The starting design was a 93-residue minibinder that lay against a largely helical surface of its target, a DUF4145 domain-containing protein from Flavobacteriales. All structures described here were predicted, and every verdict on binding came from calculations on those models, not from measurement.

Target sequence: MSTENHLTTEQIHEGMKEGLQKYENLTFLAKYGMFMGVIQILEFGLKKLLQEKFNYDLDEMEKWTLGKTVKELKEKGLRSDFISLLENIVEKRNYIAHEMLSNMALMNSIVEDLNPYPKDERKLDKAIIELENIIFFFDWTNTNNGWD

Starting binder sequence: QKISFFSLAVKLFRSLFLTFPKKVSDDWLALFVVLIFASLFGDPKKAEKLLEKVLESLDSEDDRKEFLKLYETFKKTIEEFLEEVKKEFFKEE

Backbone model:
């Protein structure tokens, strides 16, 4: 087995610093928007991996959710360490996309400068850390032939 | 050192998101984010109702007109960027 395909915890922490810095000093809602945009780009990348490595057709995957995409990658035997990260982020993304926004939008004034849900802010901050780990891991593995 | 398309797409989205728009208050930017992402990732009908309520809450017709113009511009920018990224990922060789 080639050690070239193995990331250390230190390499991951260093590699994700640039991404994490882009979230500094953002309001809660700005962090939400950046997280959602980056996770959409991740979804495109995962579908591309299914197409290139496992011969899936784009038309087949067009309307798949992130969760469906991750399930298919797992069934194809992609690295279990990466799949574990993806499964965790799917759960957090679903809460962030559907429950967190619903809790904010109609019951609390959107124009208020208040962060009405401290628990949700902490959940988003943790999800950002996990997402930036996934982004670095995915990009590094793609460029270092690590999907065997 | 070559930068992958994936890394480039992420960097470009972050730059676009952080720099747009230059003349928008933090409050309006937050509303644009909520409205755009509710439309793209949630329920478009609920996003439309929320937009109507936001417009009704503004103090003047000039504010409503400017809000809508900037919102539609930002929304179009985000949608077009994500569509371009998608097309590039799946273009044929």

Binder helix 1 laid Phe6, Val10, Phe13 and Phe17 along a hydrophobic strip that included target Met34, Val38, Ile41 and Ile135. Beside it, binder Ser4 hydrogen-bonded to target Asp139, and binder Arg14 formed a salt bridge with target Glu132. Helix 2 brought Phe37 and Phe41 against target Met36, while helix 4 set Val85, Lys86, Phe89 and Phe90 over the region around target Phe44 and Lys48. Each mutant was made from, and compared with, the best design so far, called the template.

## Leucine at position 13

Leucine in place of binder Phe13 lowered predicted affinity. The phenylalanine had spanned target Met34, Gly37, Val38 and Ile41, and leucine kept all of these except Met34. Nearby, binder Phe17 lost target Ala30, and binder Leu18 lost target Lys22 and Met34. Gains elsewhere, including a hydrogen bond from binder Ser7 to target Asp139, did not compensate. A glycine leaves a shallow hollow on a helix face, which the broad ring probably covered better.

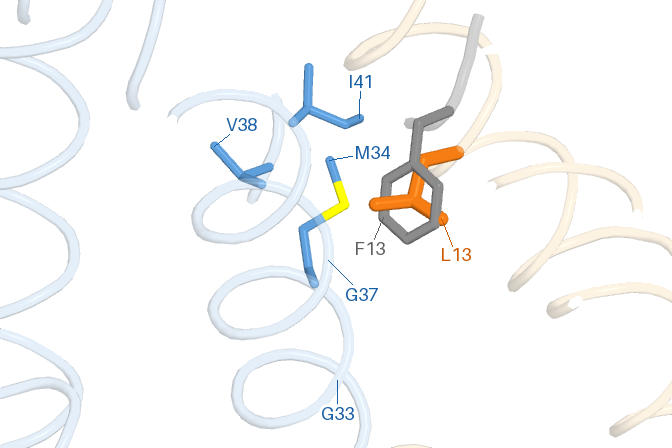
Leucine in place of binder Phe13 near target Met34, Gly37, Val38 and Ile41, with the old side chain in gray, the new one in orange and target residues in blue. Each close-up shows one of several predicted models, with close polar atoms joined by dashes; some don't hold up in repeat predictions, and the text doesn't count them.

## Tyrosine at position 6

The calculation disfavored tyrosine in place of binder Phe6. The original ring had nestled among target Ile41, Leu42, Ile135, Phe138 and Asp139, whereas tyrosine retained only Ile135. The residues differ by just a hydroxyl group, which suggested that this mostly nonpolar site lacked either the room or a suitably placed hydrogen-bond partner for it.

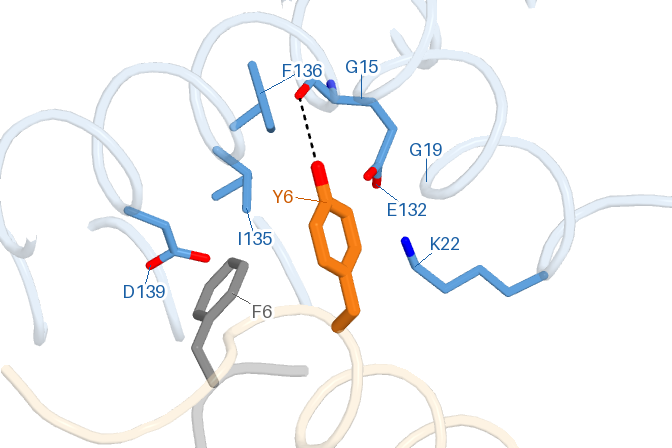
Tyrosine in place of binder Phe6, with the old binder laid onto the new pose, shown with target Glu132, Ile135, Phe136 and Asp139.

## Valine at position 90

With valine in place of binder Phe90, predicted affinity fell sharply. Phe90 had rested against target Lys47, Lys48 and Leu58, where the hydrocarbon stems of the lysines could serve as a nonpolar surface. The mutant could not be placed reliably on the target, so its contacts were unknown. Valine, short and a poor helix former, may have been unable to anchor this end of helix 4.

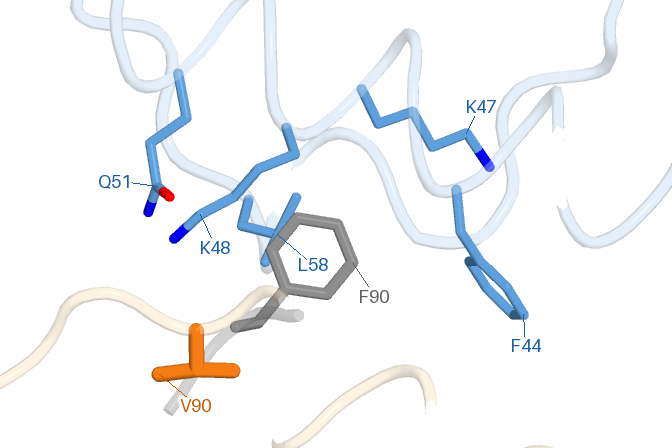
Valine in place of binder Phe90, shown with target Phe44, Lys47, Lys48 and Leu58.

## Leucine at position 37

The mutant carrying leucine in place of binder Phe37 was disfavored. Phenylalanine had covered target Tyr32, Gly33 and Met36, but leucine reached only Tyr32, and a new contact between binder Val33 and target Leu29 did not make up the difference. As at position 13, a flat ring seemed to fit over a target glycine better than a branched side chain did.

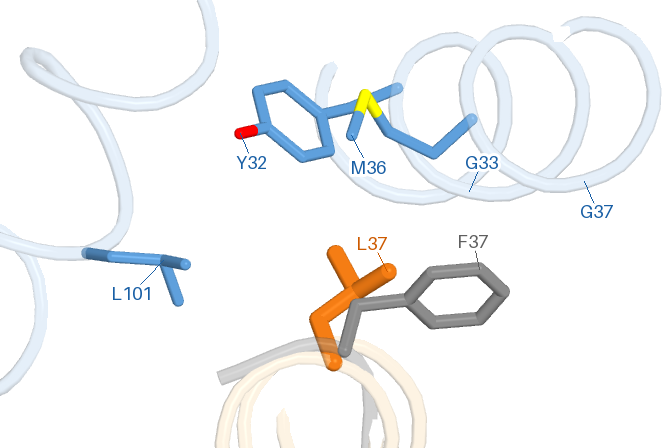
Leucine in place of binder Phe37 beside target Tyr32, Gly33 and Met36.

## Leucine at position 4

Predicted affinity fell with leucine in place of binder Ser4, in the loop before helix 1. The hydrogen bond to target Asp139 disappeared, and the leucine and its neighbor Ile3 leaned on target Asn142 instead. Binder Phe6 also lost touch with Asp139, as did binder Leu31 with target Ile110. A small hydrogen-bond donor apparently suited the target carboxylate better than added hydrophobic bulk.

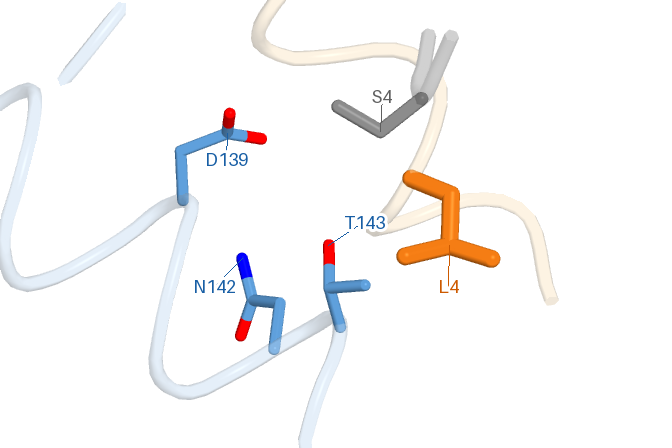
Leucine in place of binder Ser4 near target Asp139, Asn142 and Thr143.

## Arginine at position 82

Arginine in place of binder Leu82 was strongly disfavored by the calculation. This helix 4 leucine had only grazed target Gly37, Gln40, Ile41 and Phe44. Arginine hydrogen-bonded to Gln40 and lay against Phe44, while binder Phe41 lost target Met36. These contacts alone did not explain so large a penalty. One possibility was that the charged group became partly buried, at a cost in lost hydration that the hydrogen bond could not repay.

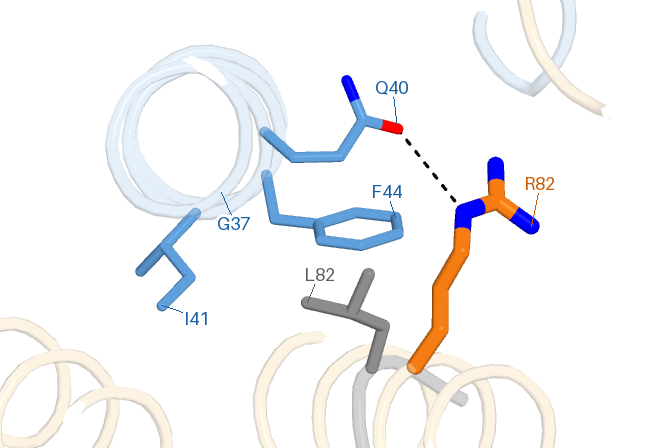
Arginine in place of binder Leu82, shown with target Gly37, Gln40, Ile41 and Phe44.

## Valine at 31 and leucine at 90

Valine in place of binder Leu31, together with leucine in place of Phe90, reduced predicted affinity. On helix 2, Leu31 had touched target Ile110, but valine found no lasting partner. Leu90 kept target Leu58 while giving up Lys47 and Lys48. New contacts formed elsewhere, among them a backbone hydrogen bond between binder Phe41 and target Arg93. Both changes shortened a side chain and gave up contact, so the loss could not be assigned to either alone.

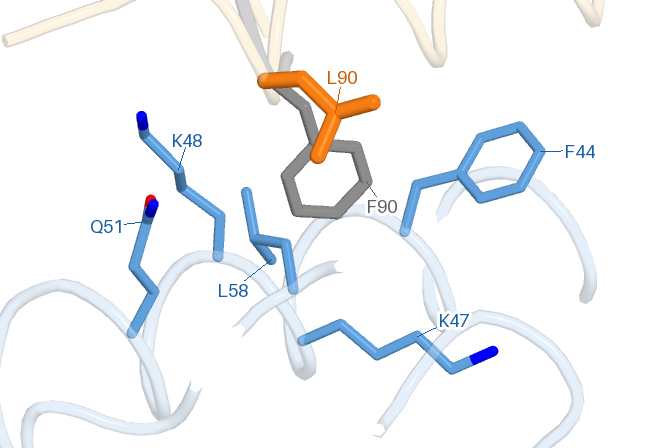
Leucine in place of binder Phe90 near target Lys47, Lys48 and Leu58.

## Arginine at positions 41 and 82

Arginines in place of binder Phe41 and Leu82 brought a steep fall in predicted affinity. Phe41 had lain against target Met36 and Gln40. Arg41 instead met target Arg93 and Ala97 and hydrogen-bonded to Asn94, which put its positive charge close to that of Arg93. Arg82 engaged target Gln40 and Phe44 again and added a salt bridge to Glu43.

The binder shifted as a whole, and its Phe6, Phe13 and Arg14 each lost part of their footing. Charge repulsion may have contributed, but Arg82 alone had already been strongly disfavored, so the separate cost of Arg41 remained uncertain.

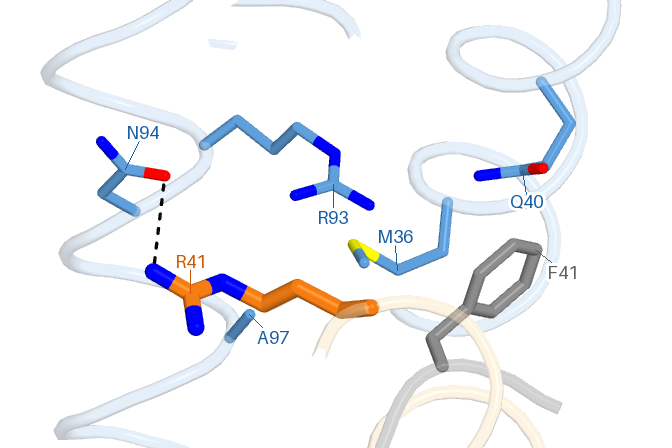
Arginine in place of binder Phe41, shown with target Met36, Gln40, Arg93, Asn94 and Ala97.

## Glutamine at position 37

Glutamine in place of binder Phe37 was disfavored relative to the template. It preserved the contacts with target Tyr32 and Met36 but not with Gly33, and binder Val54 picked up target Ile110. Leucine and glutamine differ in polarity, yet both had lost Gly33, supporting the inference that the ring was valuable for covering this flat patch.

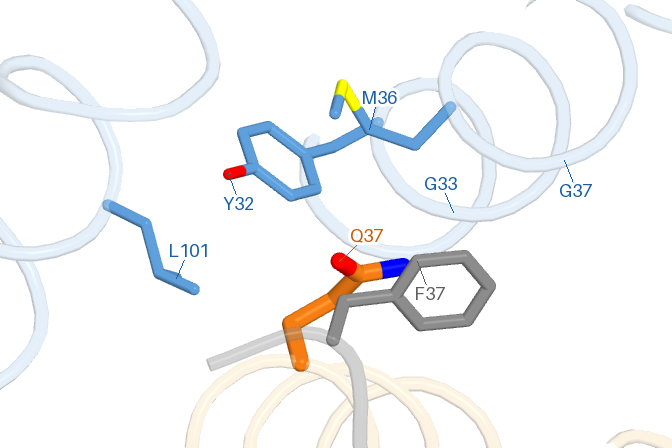
Glutamine in place of binder Phe37 beside target Tyr32, Gly33 and Met36.

## Glutamine at position 82

Predicted affinity dropped greatly with glutamine in place of binder Leu82. No dependable arrangement of the complex emerged, leaving nothing to compare with the leucine's light contacts around target Ile41 and Phe44. Because neutral glutamine was heavily penalized too, charge alone could not account for this position's sensitivity. More likely it needed a hydrophobic residue, either at the interface or to support the binder's own fold.

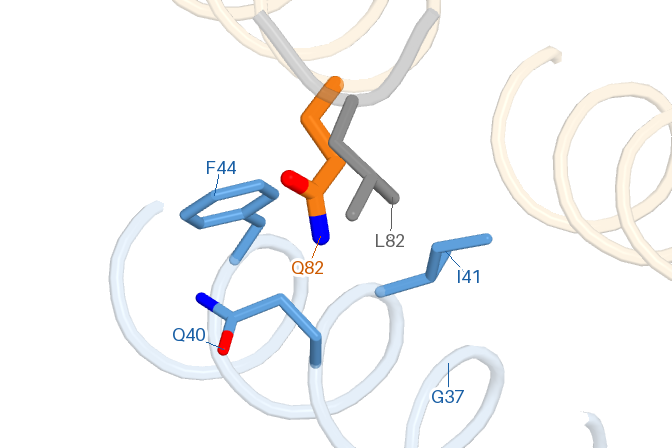
Glutamine in place of binder Leu82, shown with target Gly37, Gln40, Ile41 and Phe44.

## Methionine at 6 and leucine at 90

The calculation strongly disfavored methionine in place of binder Phe6 combined with leucine in place of Phe90. Methionine kept target Leu42, Ile135 and Phe138 and added Gly45, but lost Ile41 and Asp139. Leu90 again held only target Leu58. Binder Ser7 gained a hydrogen bond to Asp139, and binder Leu31 parted from target Ile110. Removing rings from both helix 1 and helix 4 plausibly loosened two anchors at once, although neither change was tested alone.

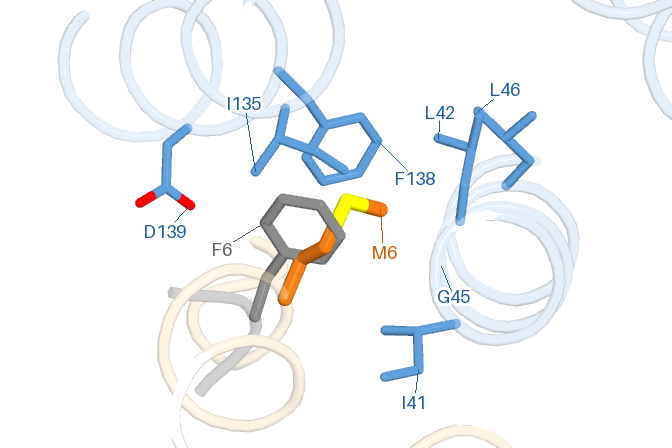
Methionine in place of binder Phe6 among target Ile41, Leu42, Gly45, Ile135 and Phe138.

## Leucine at position 9

Leucine in place of binder Ala9 caused a large fall in predicted affinity. The alanine, on helix 1, had just brushed target Ile41. Leucine contacted target Met34 and Val38 instead, while binder Leu18 lost target Lys22. The added contact did not explain the outcome, though the switch of partners suggested that the bulkier residue could not be housed without disturbing how helix 1 sat.

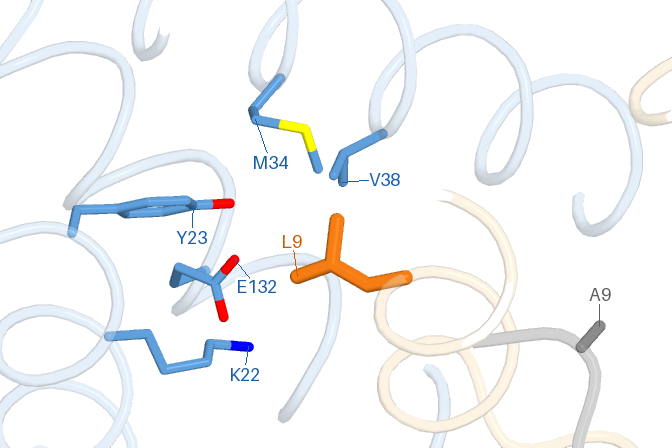
Leucine in place of binder Ala9, with the old binder laid onto the new pose, near target Lys22, Met34 and Val38.

## Leucine at position 21

Leucine in place of binder Pro21 raised predicted affinity. The proline had made no persistent contact with the target, whereas leucine reached target Ala30 and extended the hydrophobic face of helix 1. Replacing proline, which lacks a backbone amide hydrogen, may also have steadied the helix. Although binder Leu31 lost its contact with target Ile110, this mutant became the template.

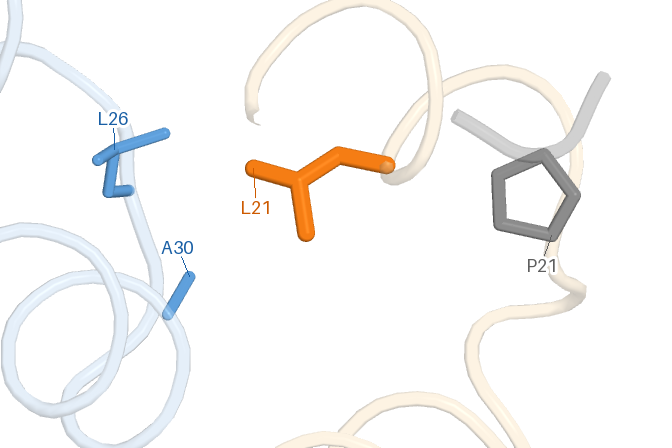
Leucine in place of binder Pro21, with the old binder laid onto the new pose, near target Leu26 and Ala30.

## Valine at position 81

Valine in place of binder Phe81 was disfavored against the new template. The helix 4 ring had only skimmed target Ile41, and valine made no stable target contact, although binder Phe89 now reached Ile41. So small a difference at the interface hardly explained the result, and the ring may have mattered more for packing within the binder. The template kept Phe81.

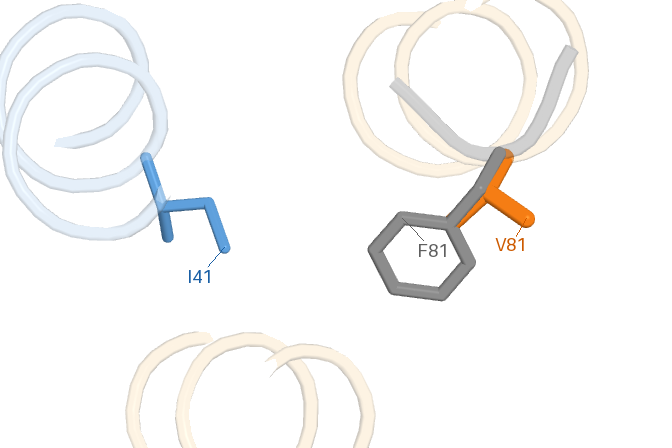
Valine in place of binder Phe81, shown with target Ile41.

## Isoleucine at 10 and glutamine at 38

Predicted affinity rose with isoleucine in place of binder Val10 and glutamine in place of Ala38. Isoleucine retained the valine's contacts with target Val38 and Ile41 and, being one carbon larger, also reached Ile135. On helix 2, Ala38 had sat against target Leu101, which glutamine touched only faintly. Fuller hydrophobic packing at position 10 was a plausible explanation, but the changes were not tested separately. Both were carried forward.

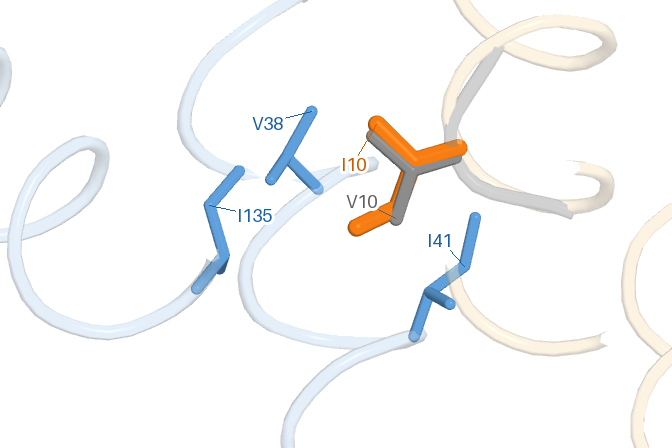
Isoleucine in place of binder Val10 beside target Val38, Ile41 and Ile135.

## The resulting design and the target's preferences

The best design overall combined Ile10, Leu21 and Gln38. Its predicted affinity was far above that of the starting design, and its interface was modelled with confidence.

Final binder sequence: QKISFFSLAIKLFRSLFLTFLKKVSDDWLALFVVLIFQSLFGDPKKAEKLLEKVLESLDSEDDRKEFLKLYETFKKTIEEFLEEVKKEFFKEE

The original aromatic anchors remained in place. The model also showed salt bridges from binder Lys11 to target Glu18 and from binder Glu92 to target Lys48, although neither binder residue had been changed.

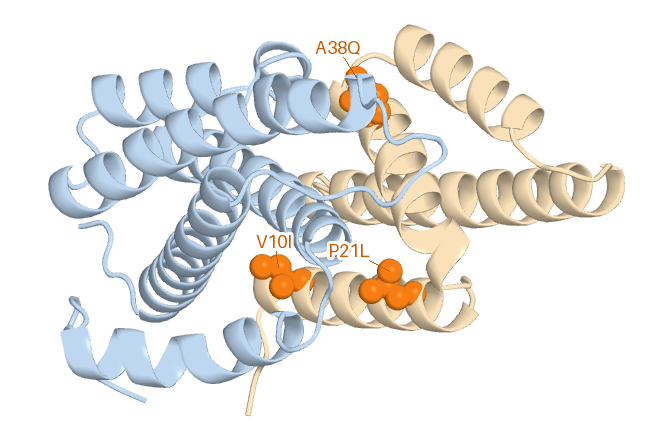
The whole final complex, with the target in pale blue, the binder in pale orange and the side chains that differ from the start as orange spheres.

The predictions favored a binder that met this target with a broad hydrophobic face built on phenylalanines. Binder Phe6 lay between target Ile41 and Ile135, Phe13 and Phe37 covered target Gly37 and Gly33, and Phe90 rested on target Lys47, Lys48 and Leu58. Every mutant that replaced one of these rings was disfavored, even when the replacement was tyrosine at position 6. Binder Phe17 and Phe41 completed the face, though their individual importance was not isolated. At its edge, serine at position 4 was preferred to leucine as a partner for target Asp139.

The calculation also favored modest extension of this face, with leucine at binder position 21 and with isoleucine at 10 when accompanied by glutamine at 38. The changes to avoid, by the same predictions, included added bulk at position 9, a small side chain at 81, and a polar or charged one at 82. Those positions had scarcely touched the target at the start, yet the models favored keeping them small, aromatic and hydrophobic, respectively.